Biochemist: The target is a fibronectin type-III domain of the human collagen alpha-1(VII) chain: PVRTVHVTQASSSSVTITWTRVPGATGYRVSWHSAHGPEKSQLVSGEATVAELDGLEPDTEYTVHVRAHVAGVDGPPASVVVRTAPEP

The starting nanobody, numbered sequentially along its chain, is: QVQLQESGGGLVQAGGSLRLSCVASGRSISDDHMVWFRQAPGKERKFVAAIDEGYPSYAESVKGRFTISRDNAKNTVHLQMNSLKPEDTAVYYCHSHDEETGNQYWGKGTQVTVSS

Here is the predicted structure of the unmutated complex.
Amino acid sequence: PVRTVHVTQASSSSVTITWTRVPGATGYRVSWHSAHGPEKSQLVSGEATVAELDGLEPDTEYTVHVRAHVAGVDGPPASVVVRTAPEP
Amino acid sequence: QVQLQESGGGLVQAGGSLRLSCVASGRSISDDHMVWFRQAPGKERKFVAAIDEGYPSYAESVKGRFTISRDNAKNTVHLQMNSLKPEDTAVYYCHSHDEETGNQYWGKGTQVTVSS
């Protein structure tokens, strides 16, 4: 499973996260949500260890989850909480 | 002390190429998660490309045109930028993440300007 997820950068409308690579992963599902918004997700290749989340609301707290897909099985999420910057 | 120094920026016409370098001193970056970001005038800083071990990742806007690579013998990460467009104009920043300590390091940036 994914061991750690880190926030590399947060702007007012986007967040960049990185995670530790899972050997043998064929893909990762990155999902995120705020307290009041719908959960969104994207799939990235098993070679990826970074994702940029766009279209976020400013000055808003998001919870981000990363799940690895290994041998036909999705693992448990690793999570991080991040707050976007205020609108400039 | 740890430092990252970007180089290779400059002025280039659309369709041209540049190769950026990010040289680290003070520690080895061979095990680090290395990332290039860029910040266009009046815009927020955005992800461009990353490499962890030998596994690259790219922003959709640069796939097929940019290539990130790592030269551990020189403690350096490169960004080869081909088929440059005016929208690639930005200051490009190198970022290093030490997975063991959690420390992050940023370079001071190098300017890339693509004229039409």

Structural biologist: Nothing here comes from an assay; all structures and effects on binding are computed predictions.

Biochemist: What is your verdict on Tyr55Phe in the binder's CDR2: a help, a hindrance, or neither?

Structural biologist: Neither, by prediction, so the starting sequence remains the working design. Both rings rest against the target's Arg21, suggesting that the tyrosine hydroxyl adds little.

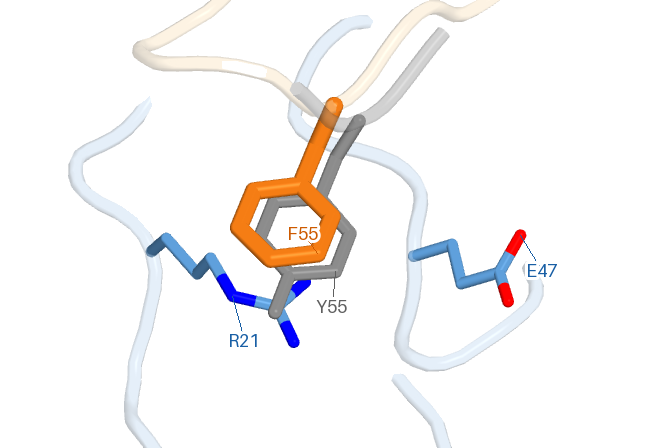
Tyr55Phe, with the old side chain in gray, the new one in orange, and target residues Arg21 and Glu47 in blue. In every panel, a dashed line is a polar contact in that particular model; the description keeps to bonds found in a majority of the models.

Biochemist: Is Tyr55Val with Ser57Gly, both in CDR2, worth pursuing?

Structural biologist: No, it is predicted to bind worse. Beforehand, Tyr55 touches the target's Arg21 and Ser57 hydrogen-bonds to the target backbone at Thr49. Smaller residues might give up both contacts, but the variant cannot be placed reliably, and neither substitution can be blamed alone.

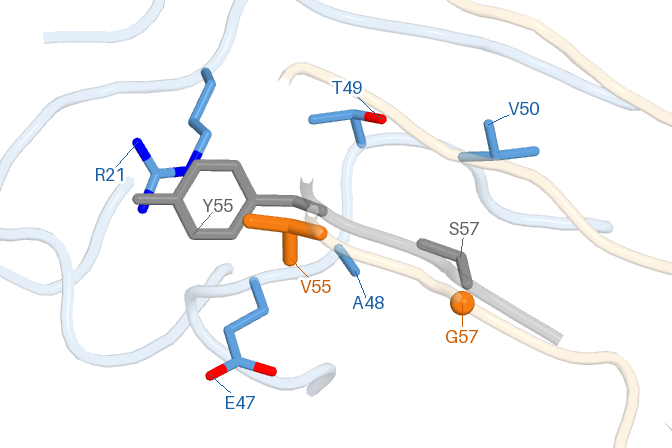
Tyr55Val and Ser57Gly, with target residues Arg21 and Glu47 through Val50.

Biochemist: What consequence does Glu53Asp, also in CDR2, have for binding?

Structural biologist: Essentially none is predicted, so Glu53 stays. Glutamate only grazes the target's Arg21, whereas the shorter aspartate forms a salt bridge with it. A new charge pair need not bring a net gain, perhaps because both partners must shed water.

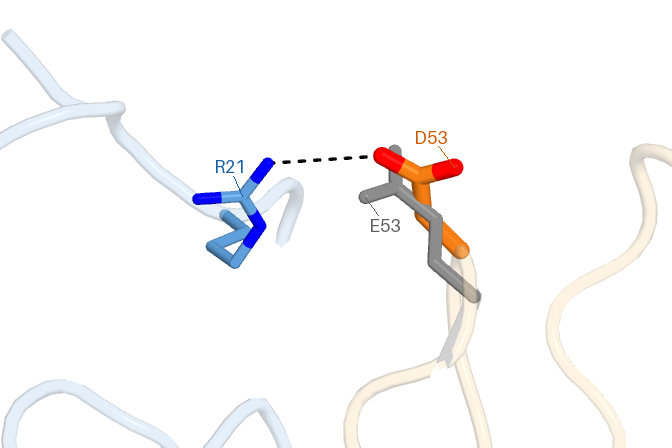
Glu53Asp beside the target's Arg21.

Biochemist: Should Ser57Leu go forward into affinity maturation?

Structural biologist: No; it is expected to undermine binding. Leucine's side chain cannot replace serine's hydrogen bond to the target backbone at Thr49. That is a plausible cause, though no dependable structure emerges to check it.

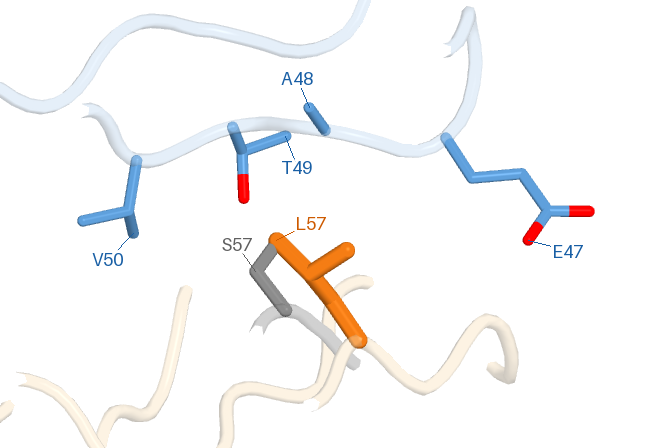
Ser57Leu with target residues Glu47, Ala48, Thr49 and Val50.

Biochemist: Suppose Glu99Asp is introduced into CDR3. What happens?

Structural biologist: Predicted binding hardly changes, and Glu99 is kept. Glutamate brushes the target's Thr4, His6 and Thr20, while aspartate brushes only His6. Such faint contacts probably leave little to lose.

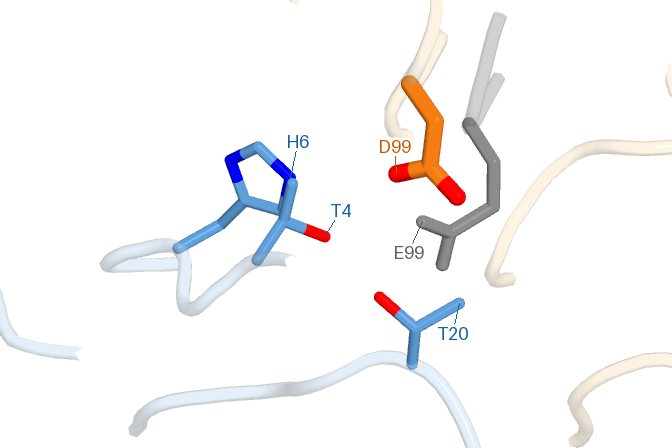
Glu99Asp with target residues Thr4, His6 and Thr20.

Biochemist: Could Asp52Tyr together with Tyr55Ile, in CDR2, boost affinity?

Structural biologist: Yes, the pair boosts predicted binding and enters the working design. Tyr52 keeps aspartate's contact with the target's Thr49 and adds a backbone hydrogen bond with its Arg21. Ile55 still lies against that arginine and also reaches the target's Glu47.

Elsewhere, binder Phe47 meets target Thr16 and binder Glu99 hydrogen-bonds to target His6, while the binder's Glu44 and Arg45 lose hydrogen bonds to target Ser13 and Gln9. A better-seated CDR2 may explain the gain, but the credit cannot be divided between the substitutions.

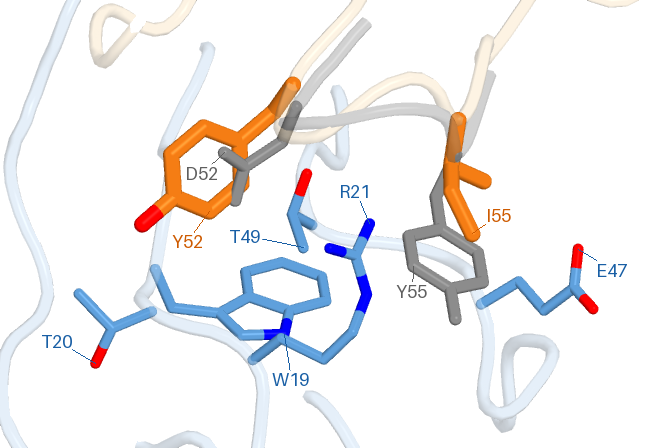
Asp52Tyr and Tyr55Ile, with target residues including Arg21, Glu47 and Thr49.

Biochemist: Is Tyr52Met a help, a hindrance, or neither?

Structural biologist: A hindrance, the predictions say. Tyrosine engages the target's Arg21 and Thr49, but flexible methionine finds no lasting contact. Hydrogen bonds from binder His33 to the target's Thr49 backbone and from binder Glu99 to target His6 also disappear, so tyrosine may steady the wider interface.

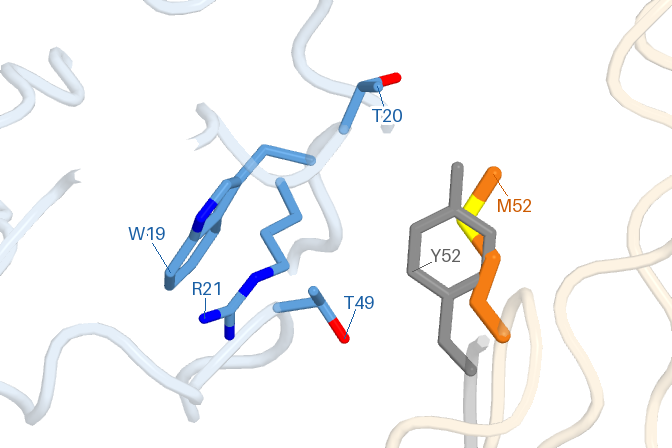
Tyr52Met with target residues Trp19, Thr20, Arg21 and Thr49.

Biochemist: Is a variant carrying Tyr52Arg and Glu53Gly worth following up?

Structural biologist: No, its computed binding is far worse, with no trustworthy placement on the target. In the working design, Tyr52 contacts the target's Arg21 and Thr49, and Glu53 now forms a salt bridge with that arginine. Removing the acid while adding a positive charge nearby could turn attraction into repulsion.

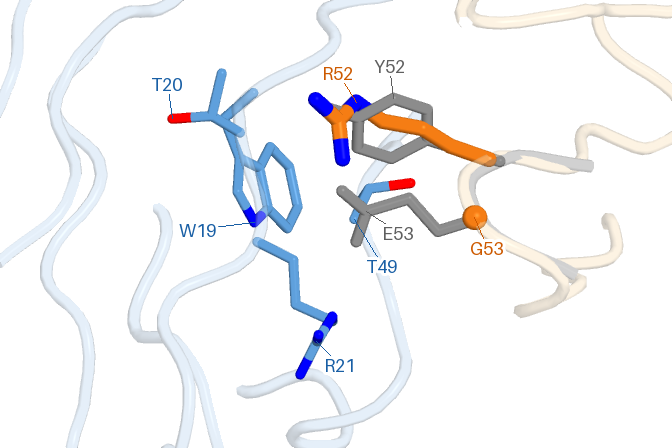
Tyr52Arg and Glu53Gly, with target residues Trp19, Thr20, Arg21 and Thr49.

Biochemist: What does His33Asn, in CDR1, do to binding?

Structural biologist: Predicted binding becomes much weaker. Histidine sits against the target's Thr18 and Thr49, hydrogen-bonding to both the side chain and backbone of the latter. The smaller asparagine probably cannot span those partners, although the variant's arrangement is too uncertain to tell.

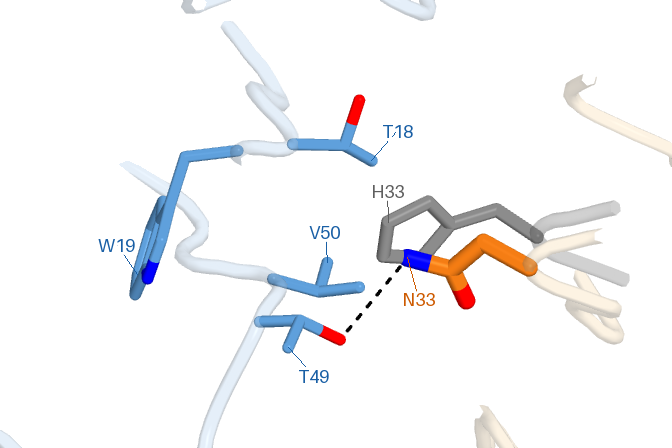
His33Asn with target residues Thr18, Trp19, Thr49 and Val50.

Biochemist: With Tyr52 and Ile55 now present, should Ser57Leu go forward in this round?

Structural biologist: No; it again lowers predicted binding. Serine here only skims the target's Ala48 and Thr49, and leucine settles against its Val50, but binder Glu99 loses its hydrogen bond to target His6. A hydrophobic contact alone seems not to be enough.

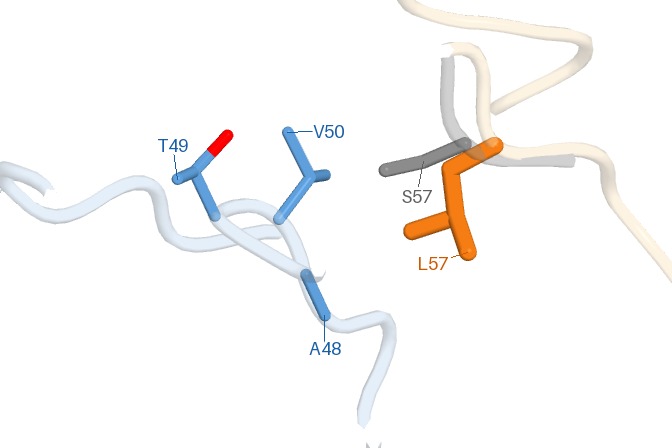
Ser57Leu with target residues Ala48, Thr49 and Val50.

Biochemist: Suppose the binder carries Tyr52Trp. What follows?

Structural biologist: Binding is expected to weaken sharply. Tyrosine fits beside the target's Arg21 and Thr49, whereas tryptophan yields no convincing complex. Its larger double ring may simply not fit.

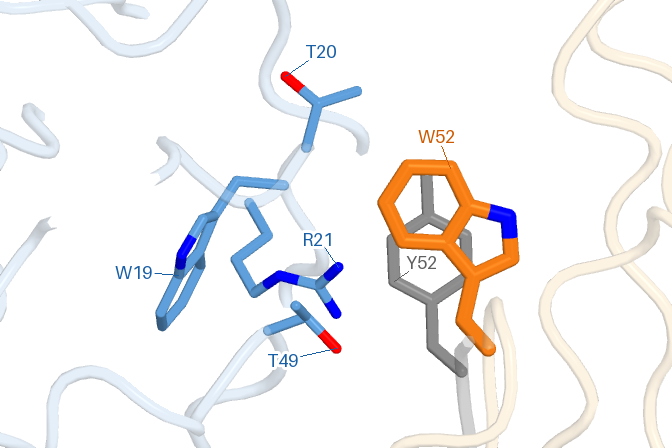
Tyr52Trp with target residues Trp19, Thr20, Arg21 and Thr49.

Biochemist: Could Glu53Pro in CDR2, plus Gly102Arg in CDR3, raise affinity?

Structural biologist: No, predicted binding falls steeply, and the new contacts cannot be read with confidence. Proline removes the charge that pairs with the target's Arg21 and constrains the loop, while arginine adds bulk where glycine just reaches the target's His6. Either or both could be responsible.

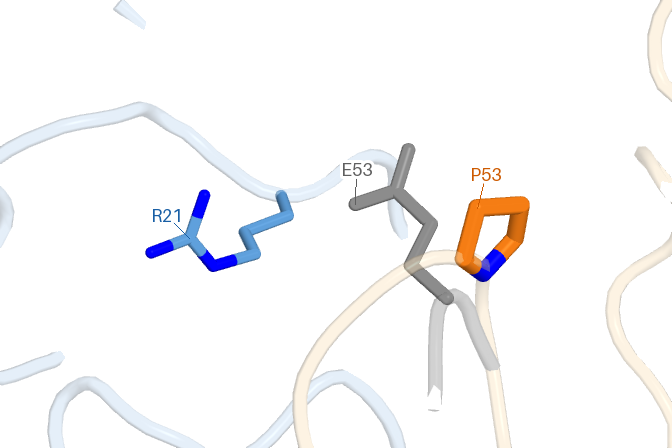
Glu53Pro beside the target's Arg21.

Biochemist: And your verdict on Ser57Gln: help, hindrance, or neither?

Structural biologist: A predicted help, and it joins the working design. Where serine makes only glancing contact, glutamine lies against the target's Ala48 and Val50 and hydrogen-bonds to its backbone at Thr49 and Val50. Binder Phe47 does lose contact with target Thr16. Glutamine seems to combine the reach that serine lacks with the polar tip that leucine lacks.

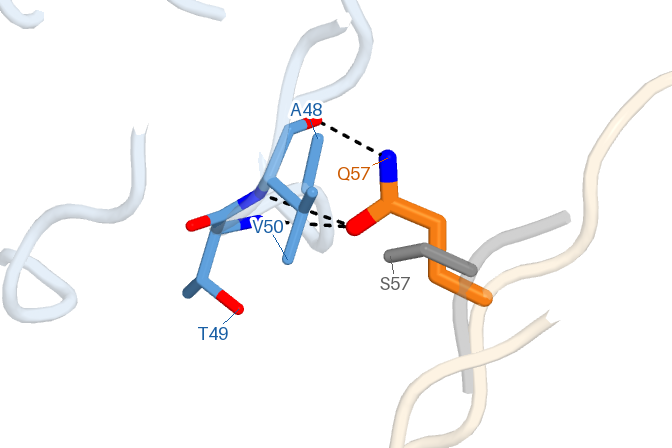
Ser57Gln with target residues Ala48, Thr49 and Val50.

Biochemist: Is His97Asn, in CDR3, worth pursuing?

Structural biologist: Yes, it is modelled to bind better and is carried forward. Histidine touches and hydrogen-bonds to the target's His6; asparagine instead bonds to its Thr18. Binder Glu99 also gains hydrogen bonds to target Thr4 and Thr18. The smaller amide may let CDR3 settle against the hydroxyls of these strand threonines.

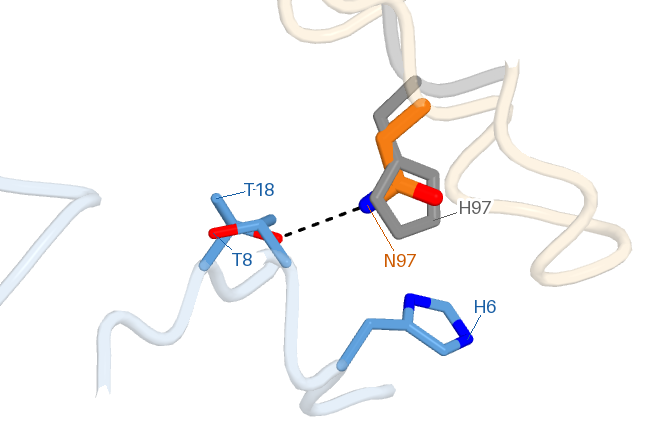
His97Asn with target residues His6, Thr8 and Thr18.

Biochemist: What is the consequence of Ile29Val in CDR1 together with Asp98Ser in CDR3?

Structural biologist: Computed binding becomes stronger, so both are kept. Position 29 has no stable target contact before or after, and position 98 only grazes the target's His6 either way. Binder Asn97 gains contact with target Thr8, but the substituted residues' own contacts do not explain the improvement.

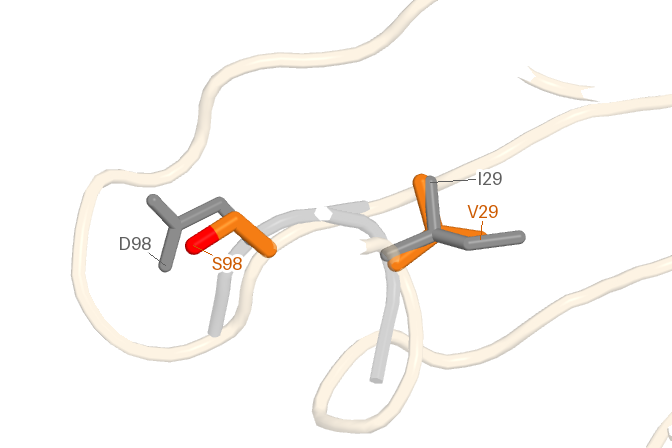
Asp98Ser and Ile29Val, with no target residue close enough to be drawn.

Biochemist: Should Tyr52Phe be included in affinity maturation?

Structural biologist: No; it is predicted to undermine binding. Tyrosine now leans on the target's Arg21 and Thr49, while phenylalanine keeps only Thr49. Binder Glu99 also loses hydrogen bonds to target Thr4 and His6. Since only the hydroxyl differs, it presumably helps position the ring.

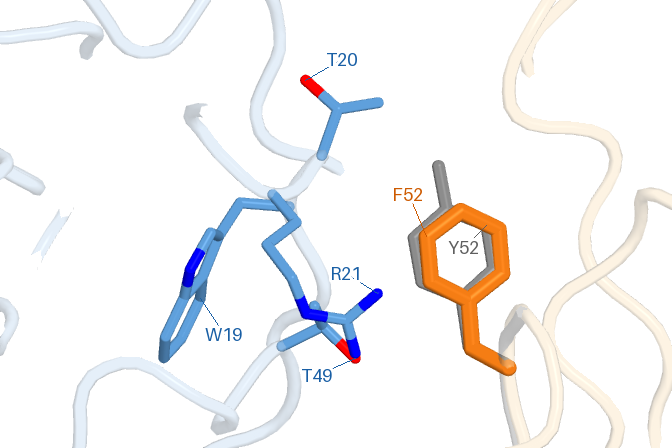
Tyr52Phe with target residues Trp19, Thr20, Arg21 and Thr49.

Biochemist: Suppose Glu53Asp and Asn97Phe come in together. What happens?

Structural biologist: Predicted binding weakens greatly. Asp53 preserves the salt bridge with the target's Arg21. Phe97 trades asparagine's contacts with target Thr8 and Thr18 for packing against target His6. Although binder Phe37 gains contact with target Thr8, binder His33 stops hydrogen-bonding to target Thr49, as does binder Glu99 to target Thr4. The earlier neutral result for Glu53Asp casts suspicion on phenylalanine, but this round does not isolate it.

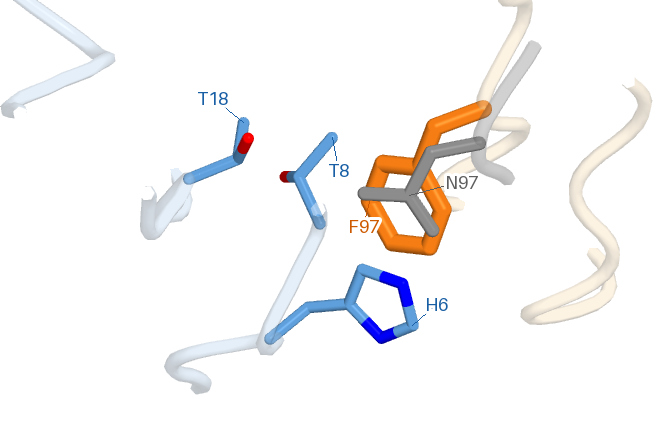
Asn97Phe with target residues His6, Thr8 and Thr18.

Biochemist: Could Asn97Tyr boost affinity?

Structural biologist: No, it is expected to reduce binding, so Asn97 stays. Tyrosine likewise leaves the target's Thr8 and Thr18 for its His6. Binder Phe37 picks up target Thr8 and binder Gln104 hydrogen-bonds to target His6, but binder His33 loses its contact with target Thr18 and its hydrogen bonds to target Thr49. A large ring here appears to unsettle CDR1.

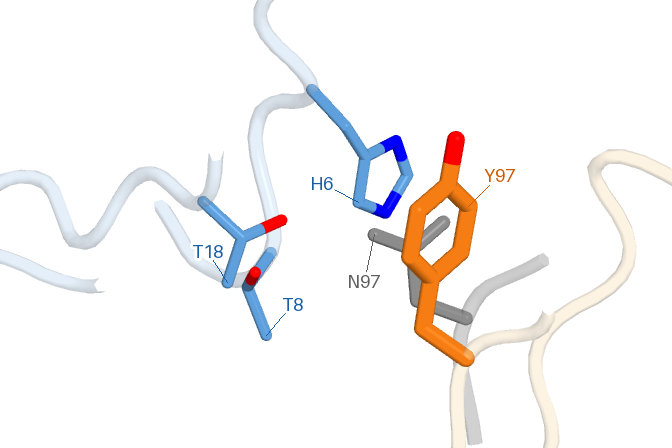
Asn97Tyr with target residues His6, Thr8 and Thr18.

Biochemist: Which design comes out best overall?

Structural biologist: The one carrying Ile29Val, Asp52Tyr, Tyr55Ile, Ser57Gln, His97Asn and Asp98Ser. Its interface is modelled with confidence, and it is predicted to bind far better than the start. Its sequence is: QVQLQESGGGLVQAGGSLRLSCVASGRSVSDDHMVWFRQAPGKERKFVAAIYEGIPQYAESVKGRFTISRDNAKNTVHLQMNSLKPEDTAVYYCHSNSEETGNQYWGKGTQVTVSS

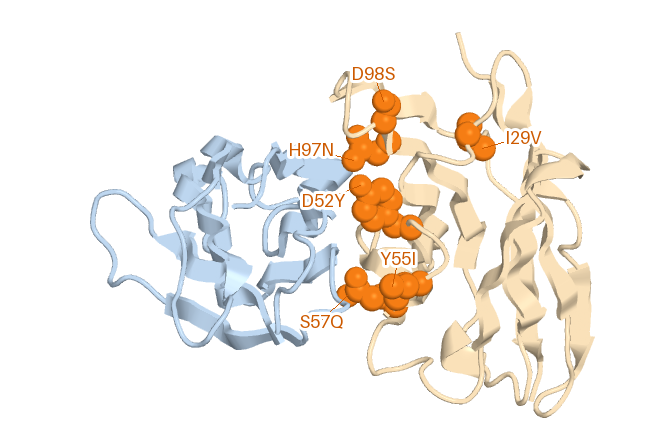
The whole final complex, with the target pale blue, the binder pale orange, and side chains that differ from the start as orange spheres.

Biochemist: So what does this target want from a binder?

Structural biologist: The predictions favor well-sized polar side chains against its threonine-rich surface. That means His33 at target Thr18 and Thr49, a long amide at 57 reaching the target backbone, and a compact amide at 97, with Glu99 bonding to target Thr4, His6 and Thr18. Around the target's Arg21, they favor tyrosine at 52, accompanied by Ile55 and an acid at 53.

The framework also carries much of the interface, though no substitution tests it. The binder's aromatic Phe37 and Phe47 cover the target strands, its Glu44 meets the target's Ser11 and Ser12, and its Lys46 pairs with target Glu52 and Asp54.

The predictions argue against asparagine at binder position 33, leucine at 57, large aromatic rings at 97, and the tested pairs that remove the acid at 53. At 52, every replacement tried for tyrosine lowers predicted binding, even phenylalanine.